The target was a bacterial spermine/spermidine acetyltransferase.

Target sequence: MVELRKINRDNYEECLNLHTTDTNVDFVDPVAWSLAEAWVLYDDSRPFAIYADNVMVGYVLMYIGENNPQIINFMIDSRFQKRGYGSAAARLCVEYLWKEYNASRISLPVNLENITAQKFWSNIGFEITDDMEDGYLYMRLYIPEKYV

Starting minibinder: SRAFELDRNRFAAFGFEREDDDELRRYILLFSPMPPENDPDASRLELRAFLLWNEDGRIRRREISLREAARIARDEIGLDLTFDSPTSFTVSPS

Co-folded model of the target and the binder:
């Protein structure tokens, strides 16, 4: 069972040690860098560790600002990839933003060169947009009423 | 004082807050060892400094000179920086 858990003093070091082995992925910010980003987002940041059956398998940073809900950073540790955990966690993130913050539209930035991540999010239902900056593009999902 | 020795997998980040127009804003002053900007394929690393902040949910990042980074550290954070080598520095209270 995949779930999102808060990051705290008891689990943050394990979270910092999460790794990806994708040598084409200088496009995914490391967890430590993402937590620094969360700090500047202040009260609108929602960083989580991703767990499968009580094992930490990944990390995600979400932004809950009323006008621009986002999934900013998302990773599954290389040891746990290709087991469906990424897809399950991504759907939990969409559900979290919808249920807890009434999001009807979710955006995410992805590196322009990271085709694998773009395909992953496309398979979840996000569509590529023409909104680009600093080597990133935004993908967007509109939440249909059937998620209600 | 505290010494920082950085390498390919480590960076240093210092948070500070500044009040702009009655609104408290948070910034990260970040140091990362990277290949030189003019030689991105170099095996050698040098410190590069960045300022991070939030603009309406979009995280902004601007590379700044080490001189500017040291000024920010002193003026906004109260830390004096001493750059000891291409990839190391020491901080002490101002």
């Amino acid at each position: 069972m995949v779930e999102l858990r808060k990051i705290n003093r008891d689990n943050y070091e394990e979270c910092l040690n999460l790794h990806t082995t994708d040598t084409n992925v200088d496009f995914v910010d490391p967890v430590a860098w993402s937590l620094a980003e969360a700090w500047v987002l202040y009260d609108d940041s929602r960083p989580f560790a991703i767990y499968a059956d009580n094992v930490m398998v990944g990390y995600v940073l979400m932004y809950i600002g009323e006008n621009n809900p986002q999934i900013i950073n998302f990773m599954i540790d290389s040891r746990f990839q290709k087991r469906g955990y990424g897809s399950a966690a991504a759907r939990l993130c969409v559900e979290y933003l919808w249920k807890e913050y009434n999001a009807s539209r979710i955006s995410l930035p992805v590196n322009l060169e990271n085709i694998t991540a773009q395909k992953f999010w496309s398979n979840i239902g996000f569509e590529i947009t023409d909104d680009m900056e600093d080597g990133y593009l935004y993908m967007r999902l509109y939440i249909p009423e059937k998620y209600v | 004082s505290r010494a920082f020795e950085l390498d390919r997998n480590r960076f240093a980040a210092f948070g500070f807050e500044r009040e702009d127009d009655d609104e408290l804003r948070r910034y990260i002053l970040l140091f990362s060892p990277m290949p030189p900007e003019n030689d991105p394929d170099a095996s050698r690393l040098e410190l590069r400094a960045f300022l991070l902040w939030n603009e309406d949910g979009r995280i902004r990042r601007r590379e700044i000179s080490l001189r500017e980074a040291a000024r920010i550290a002193r003026d906004e954070i109260g830390l004096d920086l001493t750059f000891d080598s291409p990839t190391s520095f020491t901080v002490s209270p101002s």

Every structure and every shift in binding that follows came from computation, not from measurement.

## Variant 1: I59 and R60

We begin with I59→F + R60→E in the binder, a pair disfavored by the calculation. On strand 5, I59 had rested against the target's E37 and L41, and R60 had formed a salt bridge with its E133. The variant could not be placed reliably. Extra bulk or repulsion between glutamates may have been responsible. The starting design remained the template, the best so far and the basis for the next swaps.

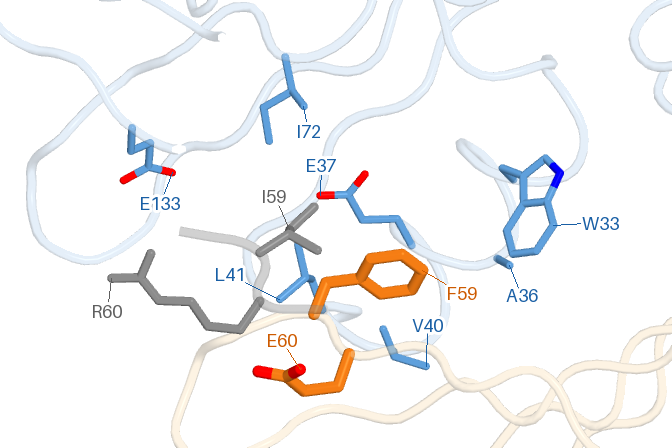
I59→F + R60→E near target E37, L41 and E133, with old side chains gray, new ones orange and target residues blue. Dashes in these pictures mark polar contacts in a single prediction; the description keeps to bonds found in a majority of the models.

## Variant 2: G15 and R58

With G15→P + R58→N, predicted affinity decreased. Binder G15 had only grazed target W39, whereas R58 had paired with the target's D131 and E133 and leaned on Y138, though close to the positive R140. No dependable binding geometry emerged. Asparagine cannot keep those salt bridges, and proline tends to disrupt strands, so either swap could have mattered.

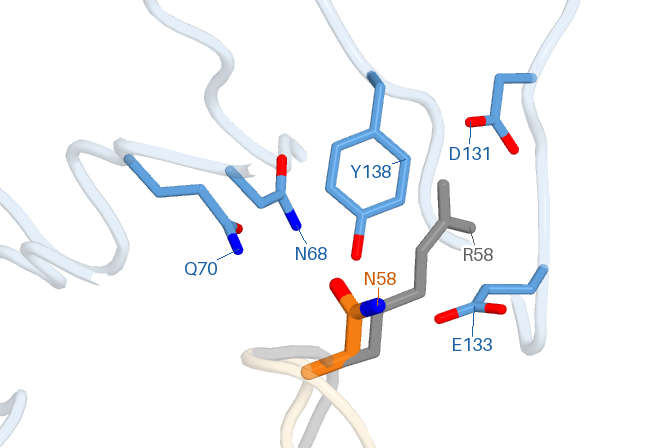
R58→N near target D131, E133 and Y138, with the variant laid onto the earlier pose.

## Variant 3: F11 and E17

F11→S + E17→S was predicted to impair binding. The binder's loop residue F11 had covered target A32 and W33, while E17, on strand 2, had lain against target W39. Two short serines presumably offered less surface to these residues, but the variant's placement was too uncertain to tell.

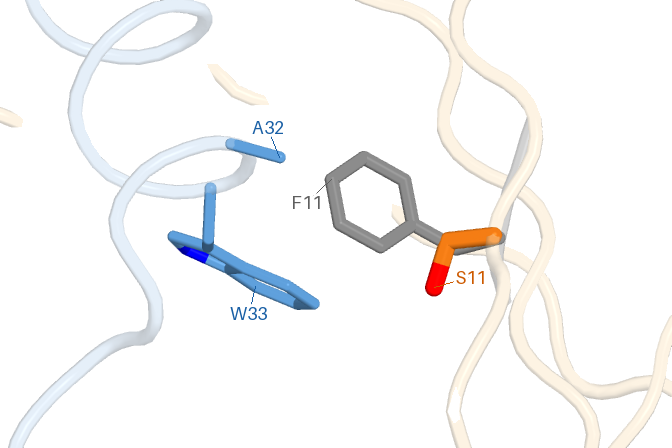
F11→S near target A32 and W33, with the variant laid onto the earlier pose.

## Variant 4: I28 and I59

Next came I28→A + I59→A, and predicted affinity increased sharply. On binder strand 3, I28 had contacted target W39 and V40; A28 met target A36 instead. A59 kept the isoleucine's partners, target E37 and L41.

The whole binder shifted. Its R2 gained a salt bridge to target E13, F16 a backbone hydrogen bond to target W39, and F50 contact with target W33. In exchange, binder N54, G57 and R58 lost their respective links to target V40, Q70 and D131. Smaller side chains may have let the sheet settle better against the target helix, although neither swap was tested alone. This became the template.

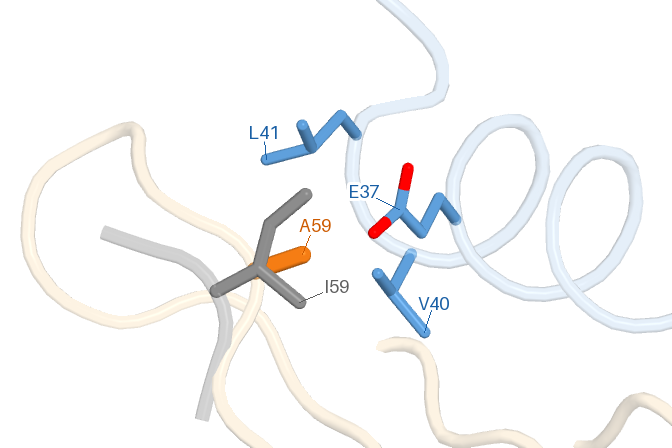
I59→A near target E37, V40 and L41, with the old binder laid onto the new pose.

## Variant 5: A13

The calculation favored A13→I. On binder strand 2, alanine had scarcely reached target A32 and A36, whereas isoleucine packed against A32. The larger hydrophobic side chain probably filled space left open beside this small target residue. I13 joined the two alanines in the template.

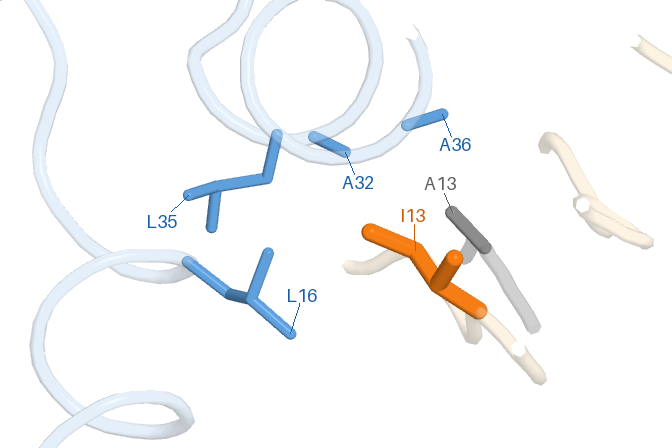
A13→I among target L16, A32, L35 and A36.

## Variant 6: R26 and W53

R26→S + W53→R was strongly disfavored by the calculation. From binder strand 3, R26 had lain against target W39 and Y42; serine contacted only V40, and binder E17 lost W39 too. Position 53, on strand 4, merely brushed target V40 with either side chain. The contacts thus pointed toward position 26, though the pair could not establish that.

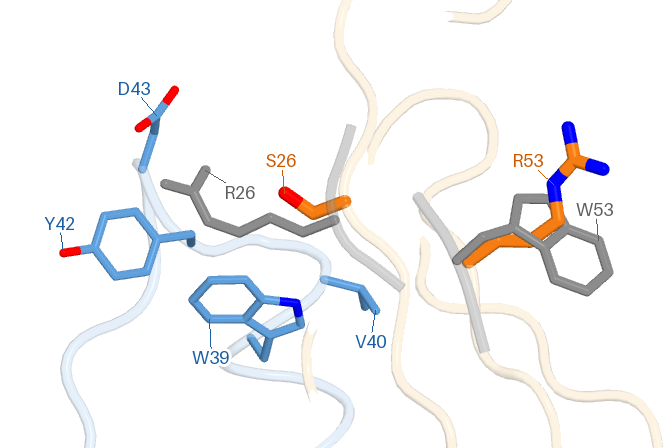
R26→S + W53→R near target W39, V40 and Y42.

## Variant 7: I13 and N54

For I13→D + N54→W, the prediction was a large decrease in affinity. Binder I13 had sat against target A32, and N54, on strand 4, against target L41. There was no trustworthy model of the new complex. A charge in a hydrophobic patch is usually costly, and tryptophan may have been too large, but their effects could not be separated.

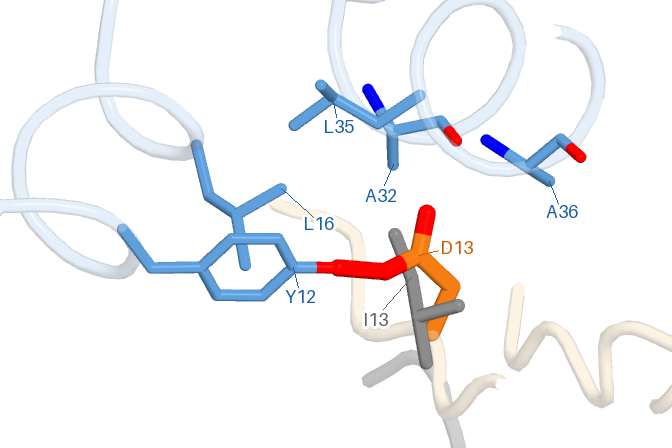
I13→D beside target L16, A32, L35 and A36.

## Variant 8: R10 and R26

Predicted affinity decreased with R10→Q + R26→S. Binder loop position 10 stayed in marginal contact with target N17. S26 touched target W39 and V40 but lacked the arginine's contact with Y42, a plausible source of the loss. A new hydrogen bond from binder N54 to the backbone of target V40 was evidently not enough to compensate.

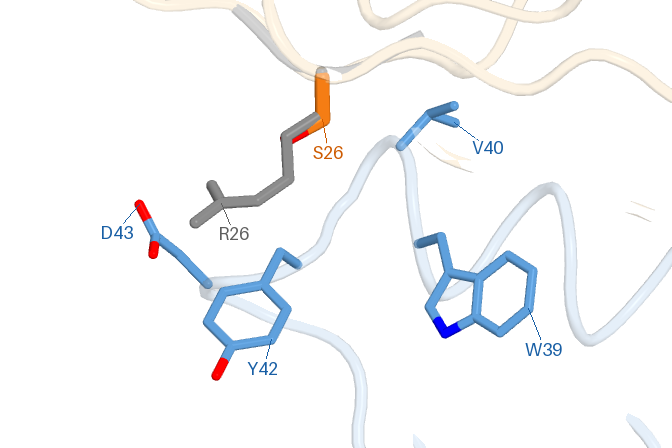
R26→S beside target W39, V40, Y42 and D43.

## Variant 9: R26

On its own, R26→S was predicted to impair binding severely. Serine traded target W39 and Y42 for V40, and binder E17 came off W39, although N54 again bonded to the target's V40 backbone.

This isolated the arginine's contribution. Its long chain and flat, positive tip suit aromatic rings, which likely explains its value here. Why the penalty was milder alongside R10→Q was unclear, though the W39 contacts had survived in that model.

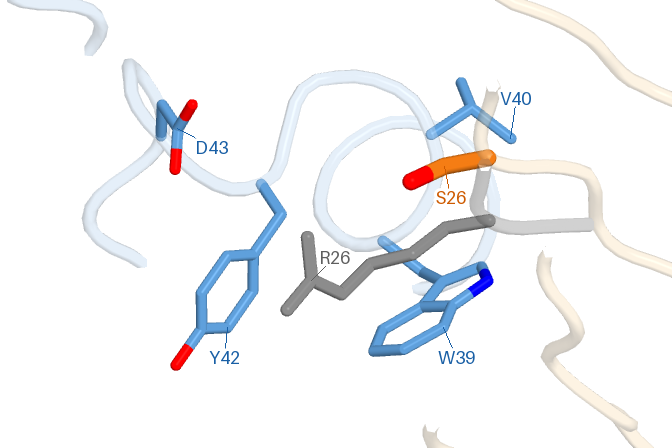
The single swap R26→S near target W39, V40 and Y42.

## Variant 10: N9 and R10

N9→D + R10→E left predicted affinity essentially unchanged. In this binder loop, N9 had skimmed target L16 and H19, and R10 target N17. Neither acidic replacement held a consistent contact. Such light interactions apparently contributed little, even a charge reversal being tolerated. The template stayed as it was.

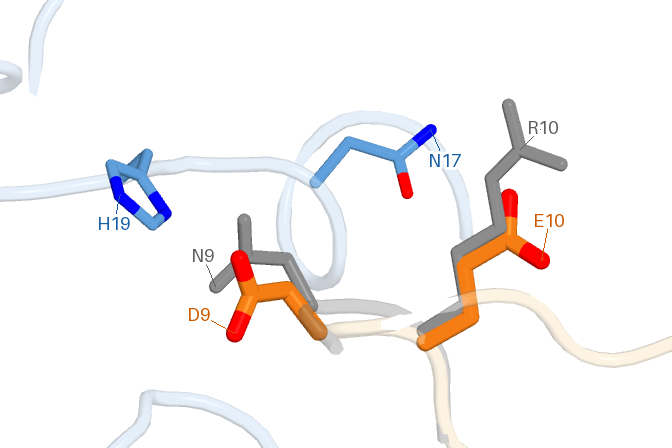
N9→D + R10→E near target N17 and H19.

## Variant 11: N54 and R61

The calculation heavily disfavored N54→Y + R61→M. Binder N54 had contacted target L41, while R61, on strand 5, had both leaned on target W33 and formed a salt bridge with E37. The variant found no convincing position. Methionine cannot supply that charge pairing, and tyrosine may have crowded its site; either or both could have contributed.

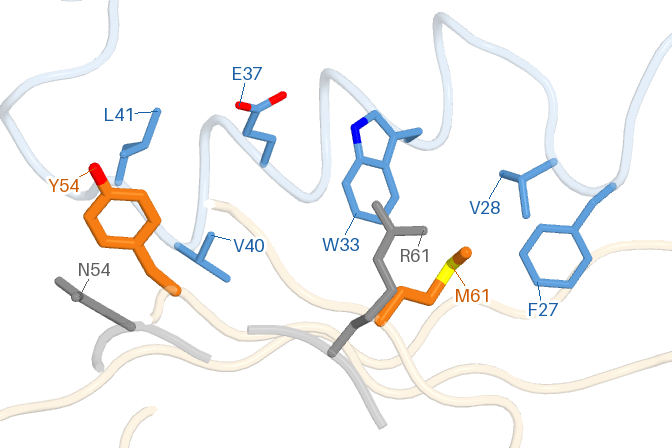
N54→Y + R61→M near target W33, E37 and L41.

## Variant 12: G15

With G15→A, predicted binding held about level. The added methyl group on binder strand 2 turned a glancing contact with target W39 into real packing, and binder N54 gained a hydrogen bond to the backbone of target V40. The contacts did not explain why this brought no benefit, and the template kept glycine.

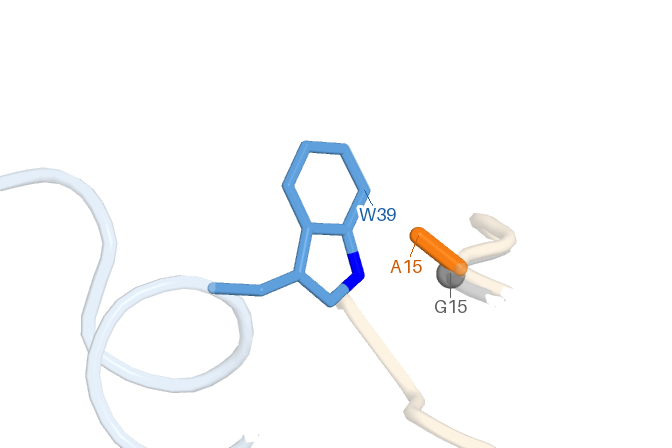
G15→A beside target W39.

## Variant 13: R10 and F11

R10→T + F11→G was predicted to improve binding. Binder F11 had by now been resting on target P30 and A32, whereas glycine only grazed L16 and A32. T10 lightly touched target L16, N17 and H19, where arginine had brushed N17 alone.

The gains appeared nearby: binder N9 settled against target H19, and I13 reached target L35. Perhaps a less bulky, more flexible loop let its neighbors fit better, though neither swap could take the credit alone. Both were carried into the template.

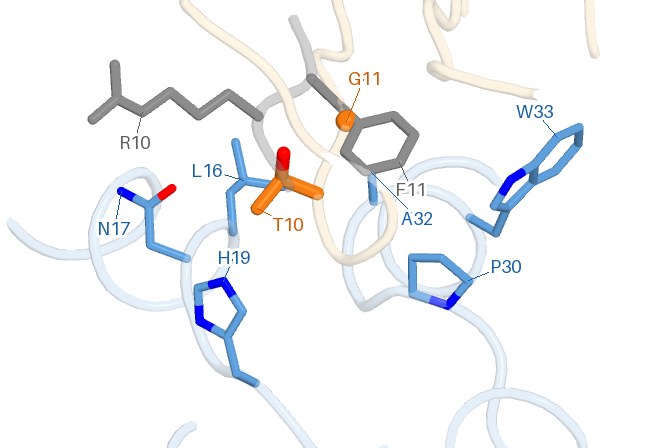
R10→T + F11→G near target L16, N17, H19, P30 and A32.

## Variant 14: F50

The calculation was largely indifferent to F50→W. Both rings, projecting from binder strand 4, lay against target W33. Phenylalanine apparently already provided the useful surface, and it stayed in the template.

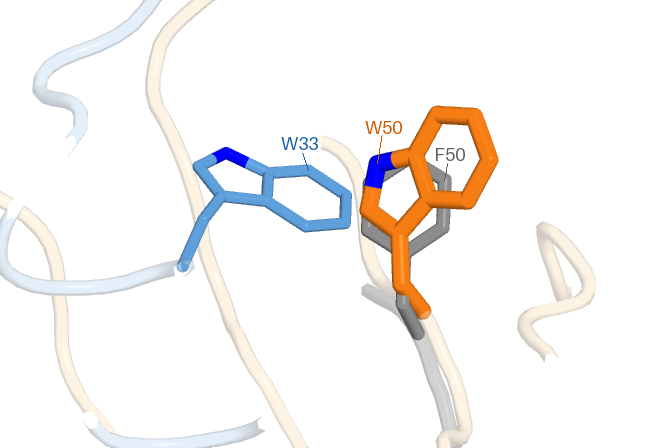
F50→W beside target W33.

## Variant 15: N54

N54→Y alone decreased predicted affinity. Tyrosine contacted target L41, just as the binder's asparagine had, so the contacts offered no clear explanation. A large ring may fit poorly here, which would agree with the earlier paired swaps that placed tryptophan or tyrosine at this position.

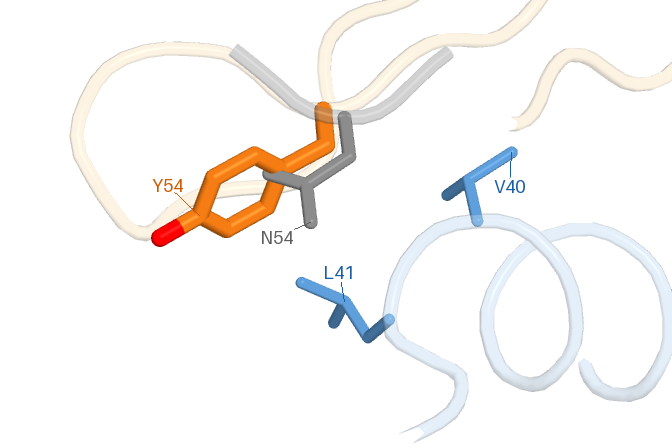
N54→Y near target V40 and L41.

## Variant 16: E17 and L30

E17→S + L30→R was disfavored by the calculation. Serine gave up the contact between binder E17 and target W39. On strand 3, R30 still met target A32 and W33, as leucine had, but brought a charge to a nonpolar surface. Binder R61 regained a salt bridge with target E37, while R2, N9 and I13 lost target E13, H19 and L35, respectively. Those scattered losses probably outweighed the gain, but could not be assigned to one swap.

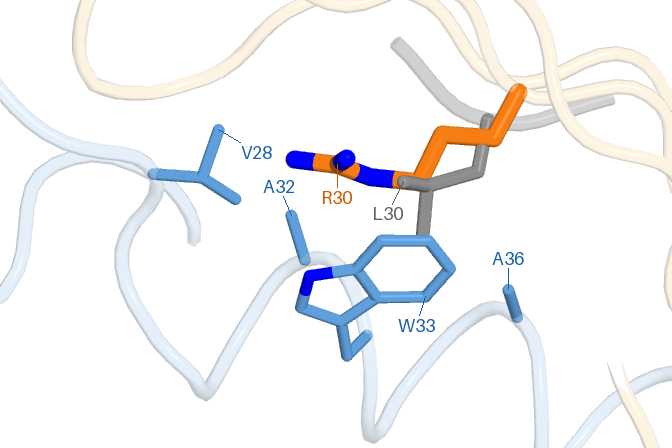
L30→R among target V28, A32, W33 and A36.

## Variant 17: R26 and F50

After R26→V + F50→M, predicted affinity fell steeply. Binder V26 contacted target W39 and V40 but missed Y42, while M50 kept the contact with target W33. The binder shifted, bringing its L52 against target E37 but costing it both the F16 backbone hydrogen bond and the E17 packing at target W39. This resembled the earlier losses of R26, although methionine may have shared the blame.

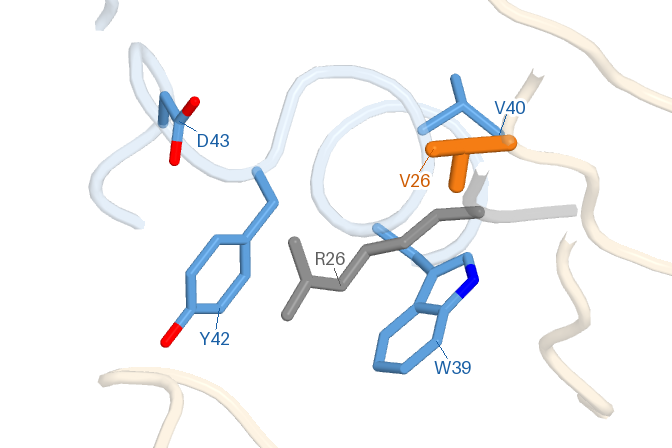
R26→V near target W39, V40 and Y42.

## The overall picture

The best design was variant 13, carrying R10→T + F11→G + A13→I + I28→A + I59→A. Its predicted binding was far better than that of the start, and its interface was modelled with confidence.

Final sequence: SRAFELDRNTGAIFGFEREDDDELRRYALLFSPMPPENDPDASRLELRAFLLWNEDGRARRREISLREAARIARDEIGLDLTFDSPTSFTVSPS

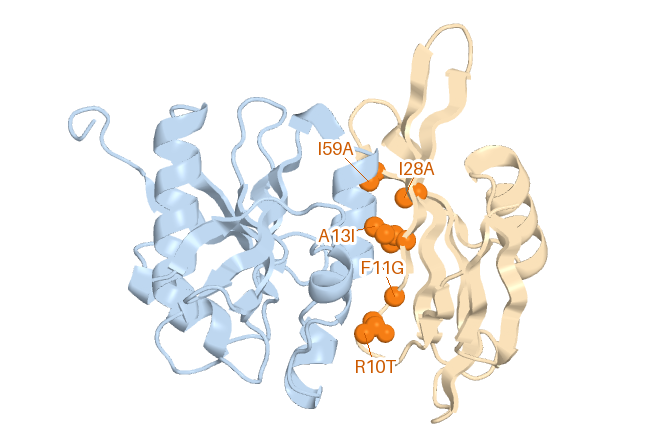
The whole final complex, with the target pale blue, the binder pale orange and side chains that differ from the start as orange spheres.

So what did this target want? The predictions favored a binder sheet fitted against the helical stretch bearing target W33 and W39. At W39, the binder supplied packing from E17 and R26, plus backbone hydrogen bonds from F16 and Y27. Arginine at 26, which also reached target Y42, was the clearest preference. Around target W33 sat binder L30, S32, F50, L52 and R61, with phenylalanine and tryptophan about equal at 50. Binder R2 added a salt bridge to target E13.

The calculations also favored matching size to space: alanines at binder 28 and 59, taken together, facing target A36, E37 and L41; a larger hydrophobic isoleucine at 13, against target A32, L35 and A36; and the compact T10 and G11 pair, with neighboring N9 against target H19.

They argued against a short side chain at binder 26 or a bulky ring at 54. Charges at 13 or 30, and the loss of E17 or R61, also looked best avoided, though that evidence came only from paired swaps.